User: A tryptophan lies in a hydrophobic, helical patch of my target, a polyhydroxyalkanoic acid system protein from Methylobacterium. What suits this site?

Target: MPKRLTITVPHALGAAEVRRRIDLHMDWAFRRLEAEKIRVEAEDWLGNRRAFSGSGYGQTARVAIQVADDALEVEALVPWMASLFAPVIESVGRHYVGRLLSDEAA

Starting minibinder: MTPEEILKQLSENPEEFPAFYPQAMRIIKKLKKLVDEFFSDDDDYGYFKRVLRLIKYIMRRFYRKNFGDEDFDDFD

Advisor: That is the target's Trp80, followed along the surface by Leu84, Phe85 and Val88. All structures and binding effects here come from computation, not experiment. Swapped residues are the binder's, and the partners they touch are the target's. Each trial starts from the best so far, the working design.

User: Glu16 hydrogen-bonds to Trp80, and Ile55 rests on Phe85. What do Glu16→Arg and Ile55→Tyr do?

Advisor: They are predicted to weaken binding and are dropped. No reliable pose emerges, so a lost hydrogen bond or crowding by tyrosine is only a guess.

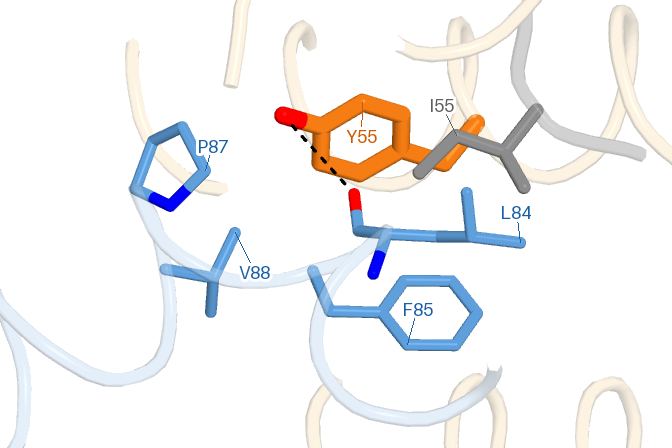
Ile55→Tyr, old side chain gray and new orange, with target Leu84, Phe85, Pro87 and Val88 in blue. Only one of the repeated predictions is pictured each time, with dashes for its possible hydrogen bonds; the discussion ignores those that don't recur across predictions.

User: Gln9 hydrogen-bonds to Ser83 and touches Leu84, while Lys30 meets Tyr57 and salt-bridges Glu36. What about Gln9→Leu with Lys30→Arg?

Advisor: This ranks better and becomes the working design. Leu9 keeps only Leu84, while Arg30 retains the salt bridge and hydrogen-bonds to Ala35's backbone. Either the greasier contact or arginine's extra hydrogen-bond donors could be responsible.

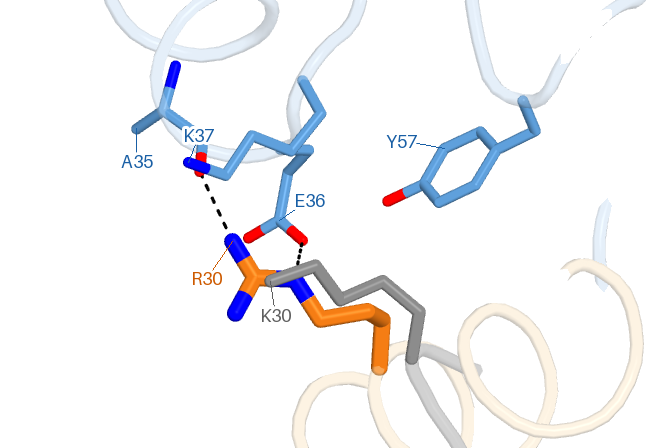
Lys30→Arg beside target Ala35, Glu36 and Tyr57.

User: Leu31 lies against Phe85 and Val88, and Ile55 shares Phe85. How do Leu31→Ala and Ile55→Met fare?

Advisor: They rank far worse and are discarded. The complex cannot be modelled confidently, though alanine may leave a hollow over hydrophobic surface.

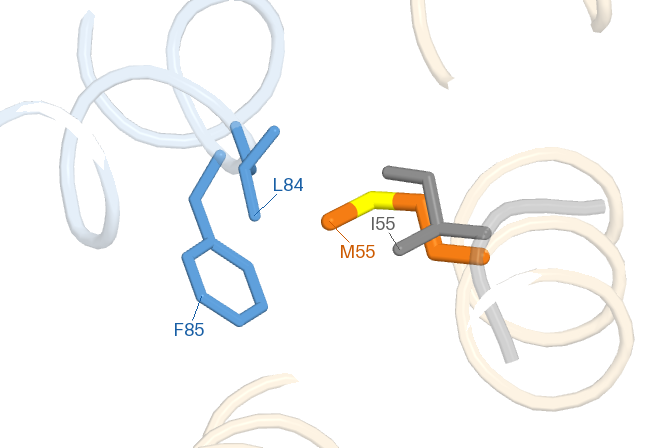
Ile55→Met near target Leu84 and Phe85.

User: And Leu52→Met alone, where the binder's third helix meets Val88?

Advisor: It is predicted to be very harmful, so leucine stays. There is no trustworthy pose, but since both residues are hydrophobic, leucine's branched shape probably matters.

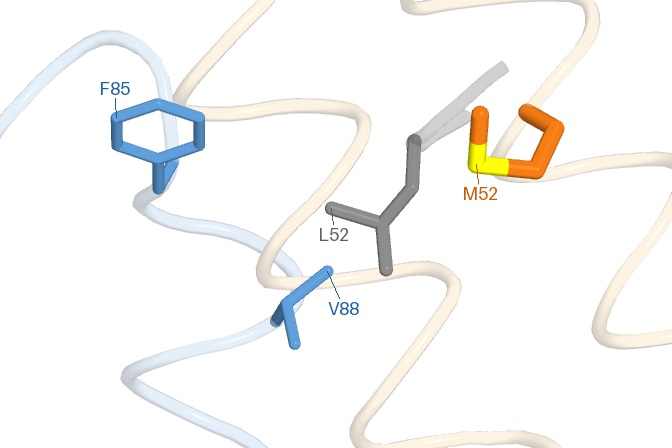
Leu52→Met overlaid on the earlier pose, with target Phe85 and Val88.

User: Asn13 hydrogen-bonds to Trp80 from a loop, and Leu31 covers Phe85 and Val88. What of Asn13→Phe with Leu31→Trp?

Advisor: The pair is computed to be strongly unfavorable and is rejected. Its placement is uncertain; tryptophan may be too bulky, or the loop may miss its polar contact.

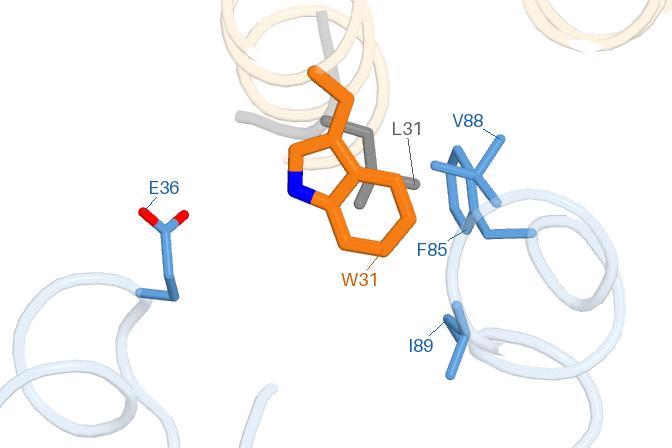
Leu31→Trp among target Glu36, Phe85, Val88 and Ile89.

User: In the binder's second helix, Phe20 touches Met81, Ile27 touches Tyr57 and Phe85, and Ile28 touches Phe85. What follows from Phe20→Trp, Ile27→Met and Ile28→Phe?

Advisor: Predicted binding weakens, and none is kept. Trp20 adds Gln59 and Trp80, Met27 trades Tyr57 for Met81 and Ala82, and Phe28 stays on Phe85. These broader contacts don't explain the decline.

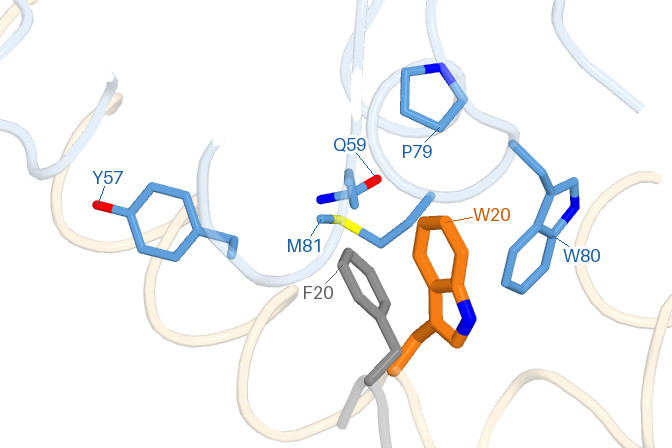
Phe20→Trp with target Gln59, Trp80 and Met81.

User: Phe38 leans on His95 and Tyr96. How does Phe38→Leu compare?

Advisor: It is predicted to strengthen binding and joins the working design. Leu38 holds both partners and also reaches Val92, suggesting that a smaller aliphatic side chain settles more easily against this helix.

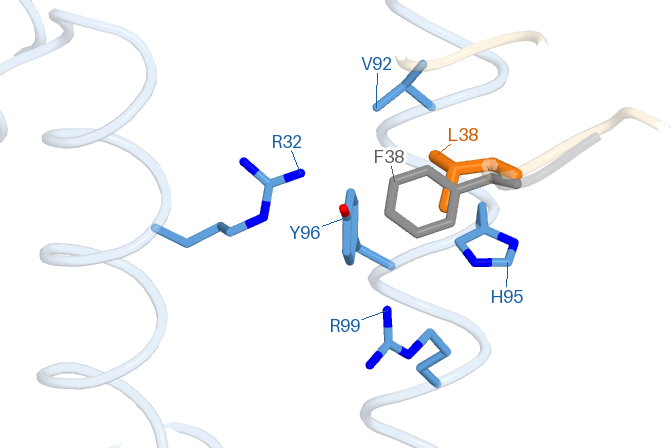
Phe38→Leu facing target Val92, His95 and Tyr96.

User: What about Leu31→Phe by itself, over Phe85 and Val88?

Advisor: It is predicted to be harmless, ranking about the same, so the working design is unchanged. The ring extends to Ile89, but that extra contact brings no evident gain.

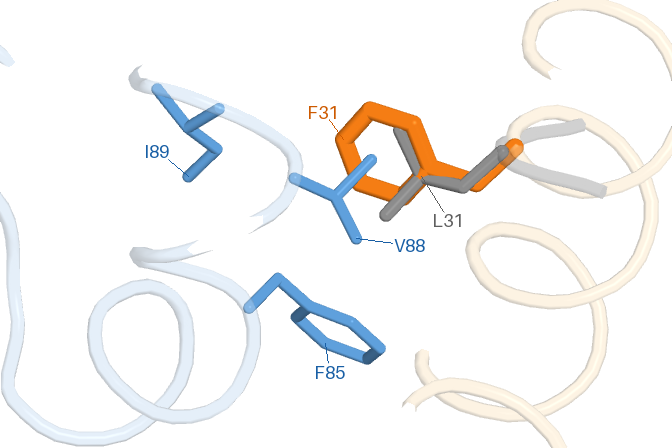
Leu31→Phe beside target Phe85, Val88 and Ile89.

User: Leu10 and Asn13 both touch Trp80, the latter with a hydrogen bond. What happens with Leu10→Ile and Asn13→Leu?

Advisor: The trial ranks worse and is set aside. Ile10 shifts to Leu84, and Leu13 still touches Trp80. Binder positions 13 and 16 both lose their hydrogen bonds to that tryptophan, which may be the cost.

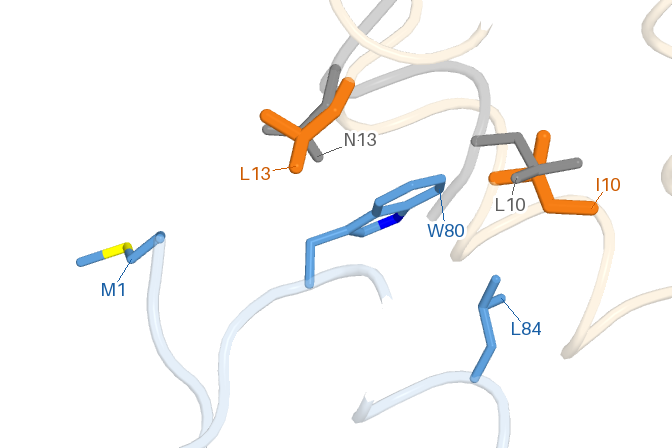
Asn13→Leu and Leu10→Ile near target Trp80 and Leu84.

User: Leu34 only grazes Arg32 and Tyr96, and Phe48 sits on Ser91. And Leu34→Ile with Phe48→Leu?

Advisor: Together they are computed to be favorable, and both carry forward. Ile34 meets Glu36 and Val92, while Leu48 touches Val88 as well as Ser91. Closer packing along the target helix is plausible, from either swap.

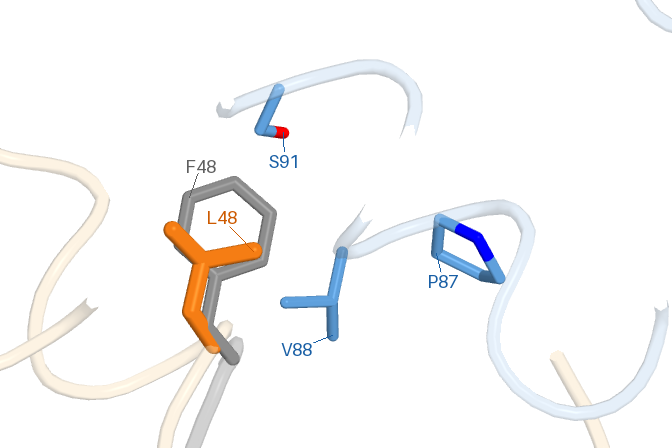
Phe48→Leu with target Pro87, Val88 and Ser91.

User: Gln23 rests on Tyr57, Arg26 brushes it, and Ile55 contacts Phe85. What do Gln23→Leu, Arg26→Leu and Ile55→Phe give?

Advisor: A large predicted weakening, so all are dropped. The leucines keep the old contacts and Phe55 adds Leu84, but the binder's Leu10 loses Leu84 and its Asn13 loses the Trp80 hydrogen bond. The new ring may displace its neighbours.

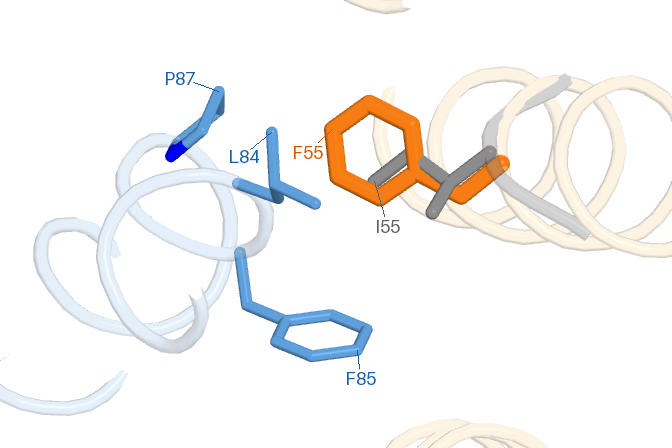
Ile55→Phe near target Leu84, Phe85 and Pro87.

User: Glu37 forms a salt bridge with Arg32. Suppose Glu37→Lys accompanies Ile55→Met, over Phe85?

Advisor: That is predicted to be harmful, and neither stays. Lys37 puts a positive charge near Arg32, probably repelling it. Met55 adds Leu84 and binder Asn13 loses its hydrogen bond, so charge may not be the only cause.

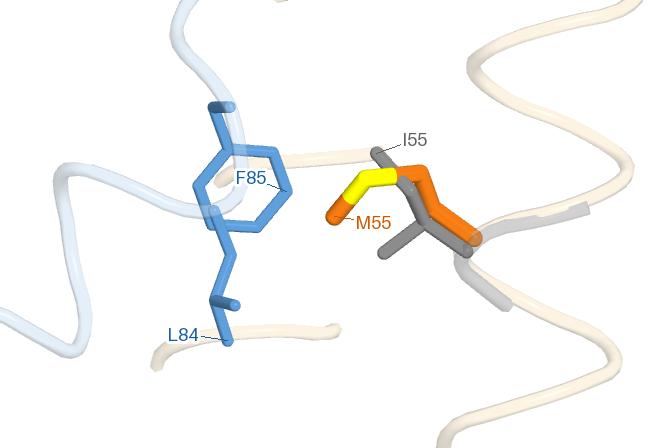
Ile55→Met alongside target Leu84 and Phe85.

User: Leu10 now touches Leu84, and Gln23 still touches Tyr57. How about Leu10→Phe and Gln23→Phe?

Advisor: They rank worse, leaving the working design in place. Both rings keep those partners and Phe23 adds Gly58, while the binder's Met1 leaves Leu84 and Pro87. The contacts offer no clear cause.

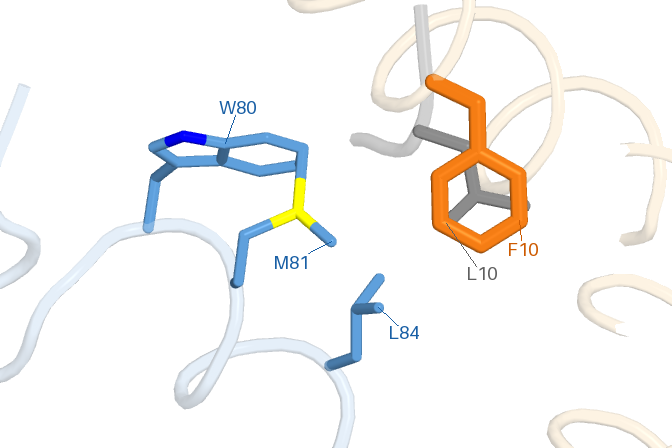
Leu10→Phe with target Trp80, Met81 and Leu84.

User: And Gln23→Asn at Tyr57, together with Ile55→Leu at Phe85?

Advisor: These are predicted to be helpful and are adopted. Asn23 stays against Tyr57 and hydrogen-bonds to its backbone, while Leu55 spans Leu84 and Phe85. The shorter amide may align better, or leucine may fit more neatly; the trial cannot separate them.

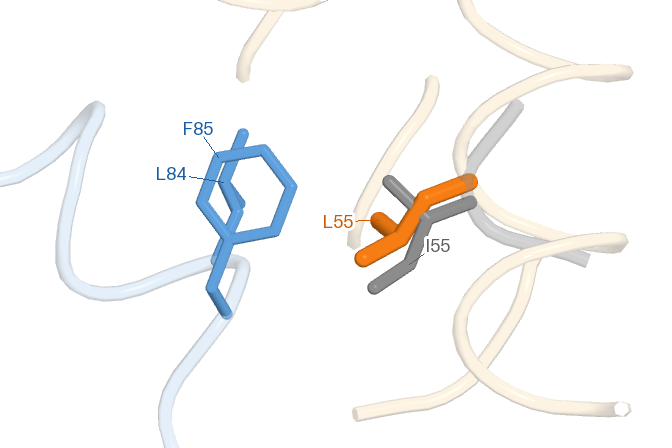
Ile55→Leu beside target Leu84 and Phe85.

User: In the binder's third helix, Val51 contacts Val88 and Met59 contacts Leu84. What comes of Val51→Glu and Met59→Arg?

Advisor: They are computed to be highly unfavorable and are discarded. Glu51 lies against Pro87, and Arg59 finds no lasting partner. Charges probably suit this nonpolar patch poorly, since nothing there compensates them for shedding water.

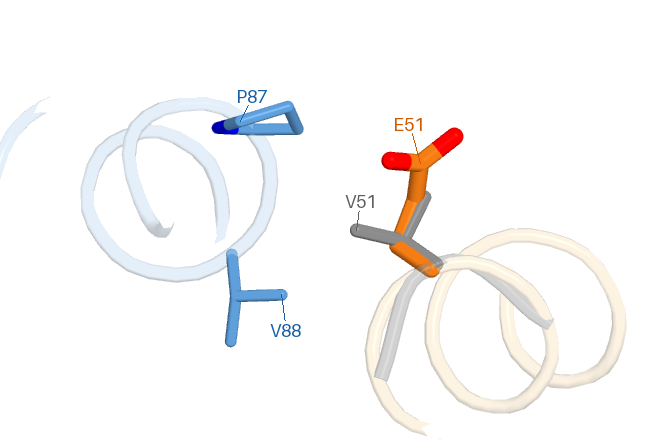
Val51→Glu near target Pro87 and Val88.

User: Leu10 is back on Trp80, Pro18 has no stable partner, and Leu31 covers Phe85 and Val88. What about Leu10→Phe, Pro18→Arg and Leu31→Phe?

Advisor: The trio ranks better and becomes the working design. Phe10 bridges Trp80 and Leu84, Phe31 adds Ile89, and Arg18 still lacks a partner. Wider aromatic coverage may help, as might removing a helical proline. Phe31 alone makes little difference earlier, and Phe10 appears in a losing pair, so no single swap earns the credit.

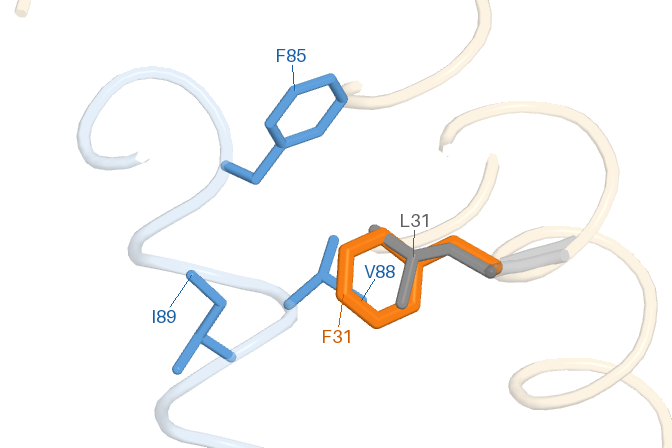
Leu31→Phe against target Phe85, Val88 and Ile89.

User: Phe39 lies across Ser91, Val92 and His95. How does Phe39→Gln do?

Advisor: It is predicted to weaken binding, so phenylalanine remains. Gln39 makes no persistent contact, suggesting that a flexible amide cannot replace the ring's broad nonpolar face.

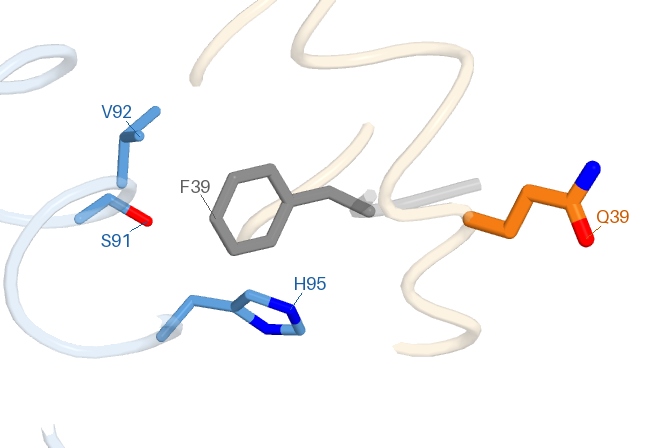
Phe39→Gln with target Ser91, Val92 and His95.

User: Phe20 touches Gln59, Met81 and Phe85, and Leu38 touches His95 and Tyr96. What of Phe20→Gln with Leu38→Ile?

Advisor: The pair ranks far worse and is rejected. Without a dependable pose, lost aromatic packing and isoleucine's different branching both remain possible causes.

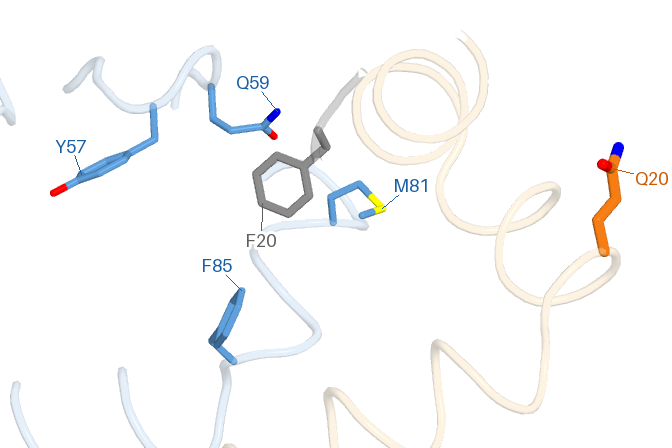
Phe20→Gln overlaid on the earlier pose, with target Tyr57, Gln59, Met81 and Phe85.

User: Which design comes out best overall?

Advisor: The one carrying Gln9→Leu, Leu10→Phe, Pro18→Arg, Gln23→Asn, Lys30→Arg, Leu31→Phe, Leu34→Ile, Phe38→Leu, Phe48→Leu and Ile55→Leu. It ranks far better than the start, and its interface is confidently predicted.

Its sequence: MTPEEILKLFSENPEEFRAFYPNAMRIIKRFKKIVDELFSDDDDYGYLKRVLRLLKYIMRRFYRKNFGDEDFDDFD

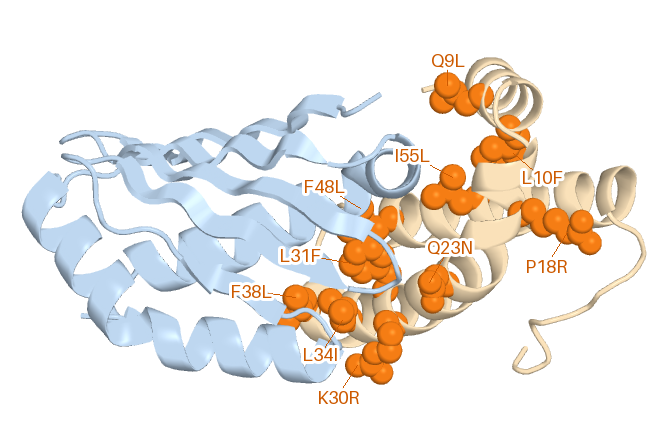
The whole final complex, target pale blue and binder pale orange, with changed side chains as orange spheres.

User: So what does this target want from a binder?

Advisor: The predictions favor closely fitted hydrophobic cover from the target's Trp80 to Tyr96, centred on Phe85 and Val88. Single swaps support leucine at binder positions 38 and 52 and phenylalanine at 39. Grouped swaps point less firmly to phenylalanine at 20 and leucine at 48 and 55, while 31 accepts either.

At the edges, they favor polar binder residues: Asn13 and Glu16 by the target's Trp80, Asn23 at its Tyr57 backbone, and Arg30 opposite its Glu36.

They disfavor methionine at binder position 52 and glutamine at 39. Judging only from combinations, it also seems best to avoid charges at 51 and 59, lysine at 37, alanine or tryptophan at 31, and aromatics or methionine at 55. Shape appears to matter more here than added bulk or extra contacts.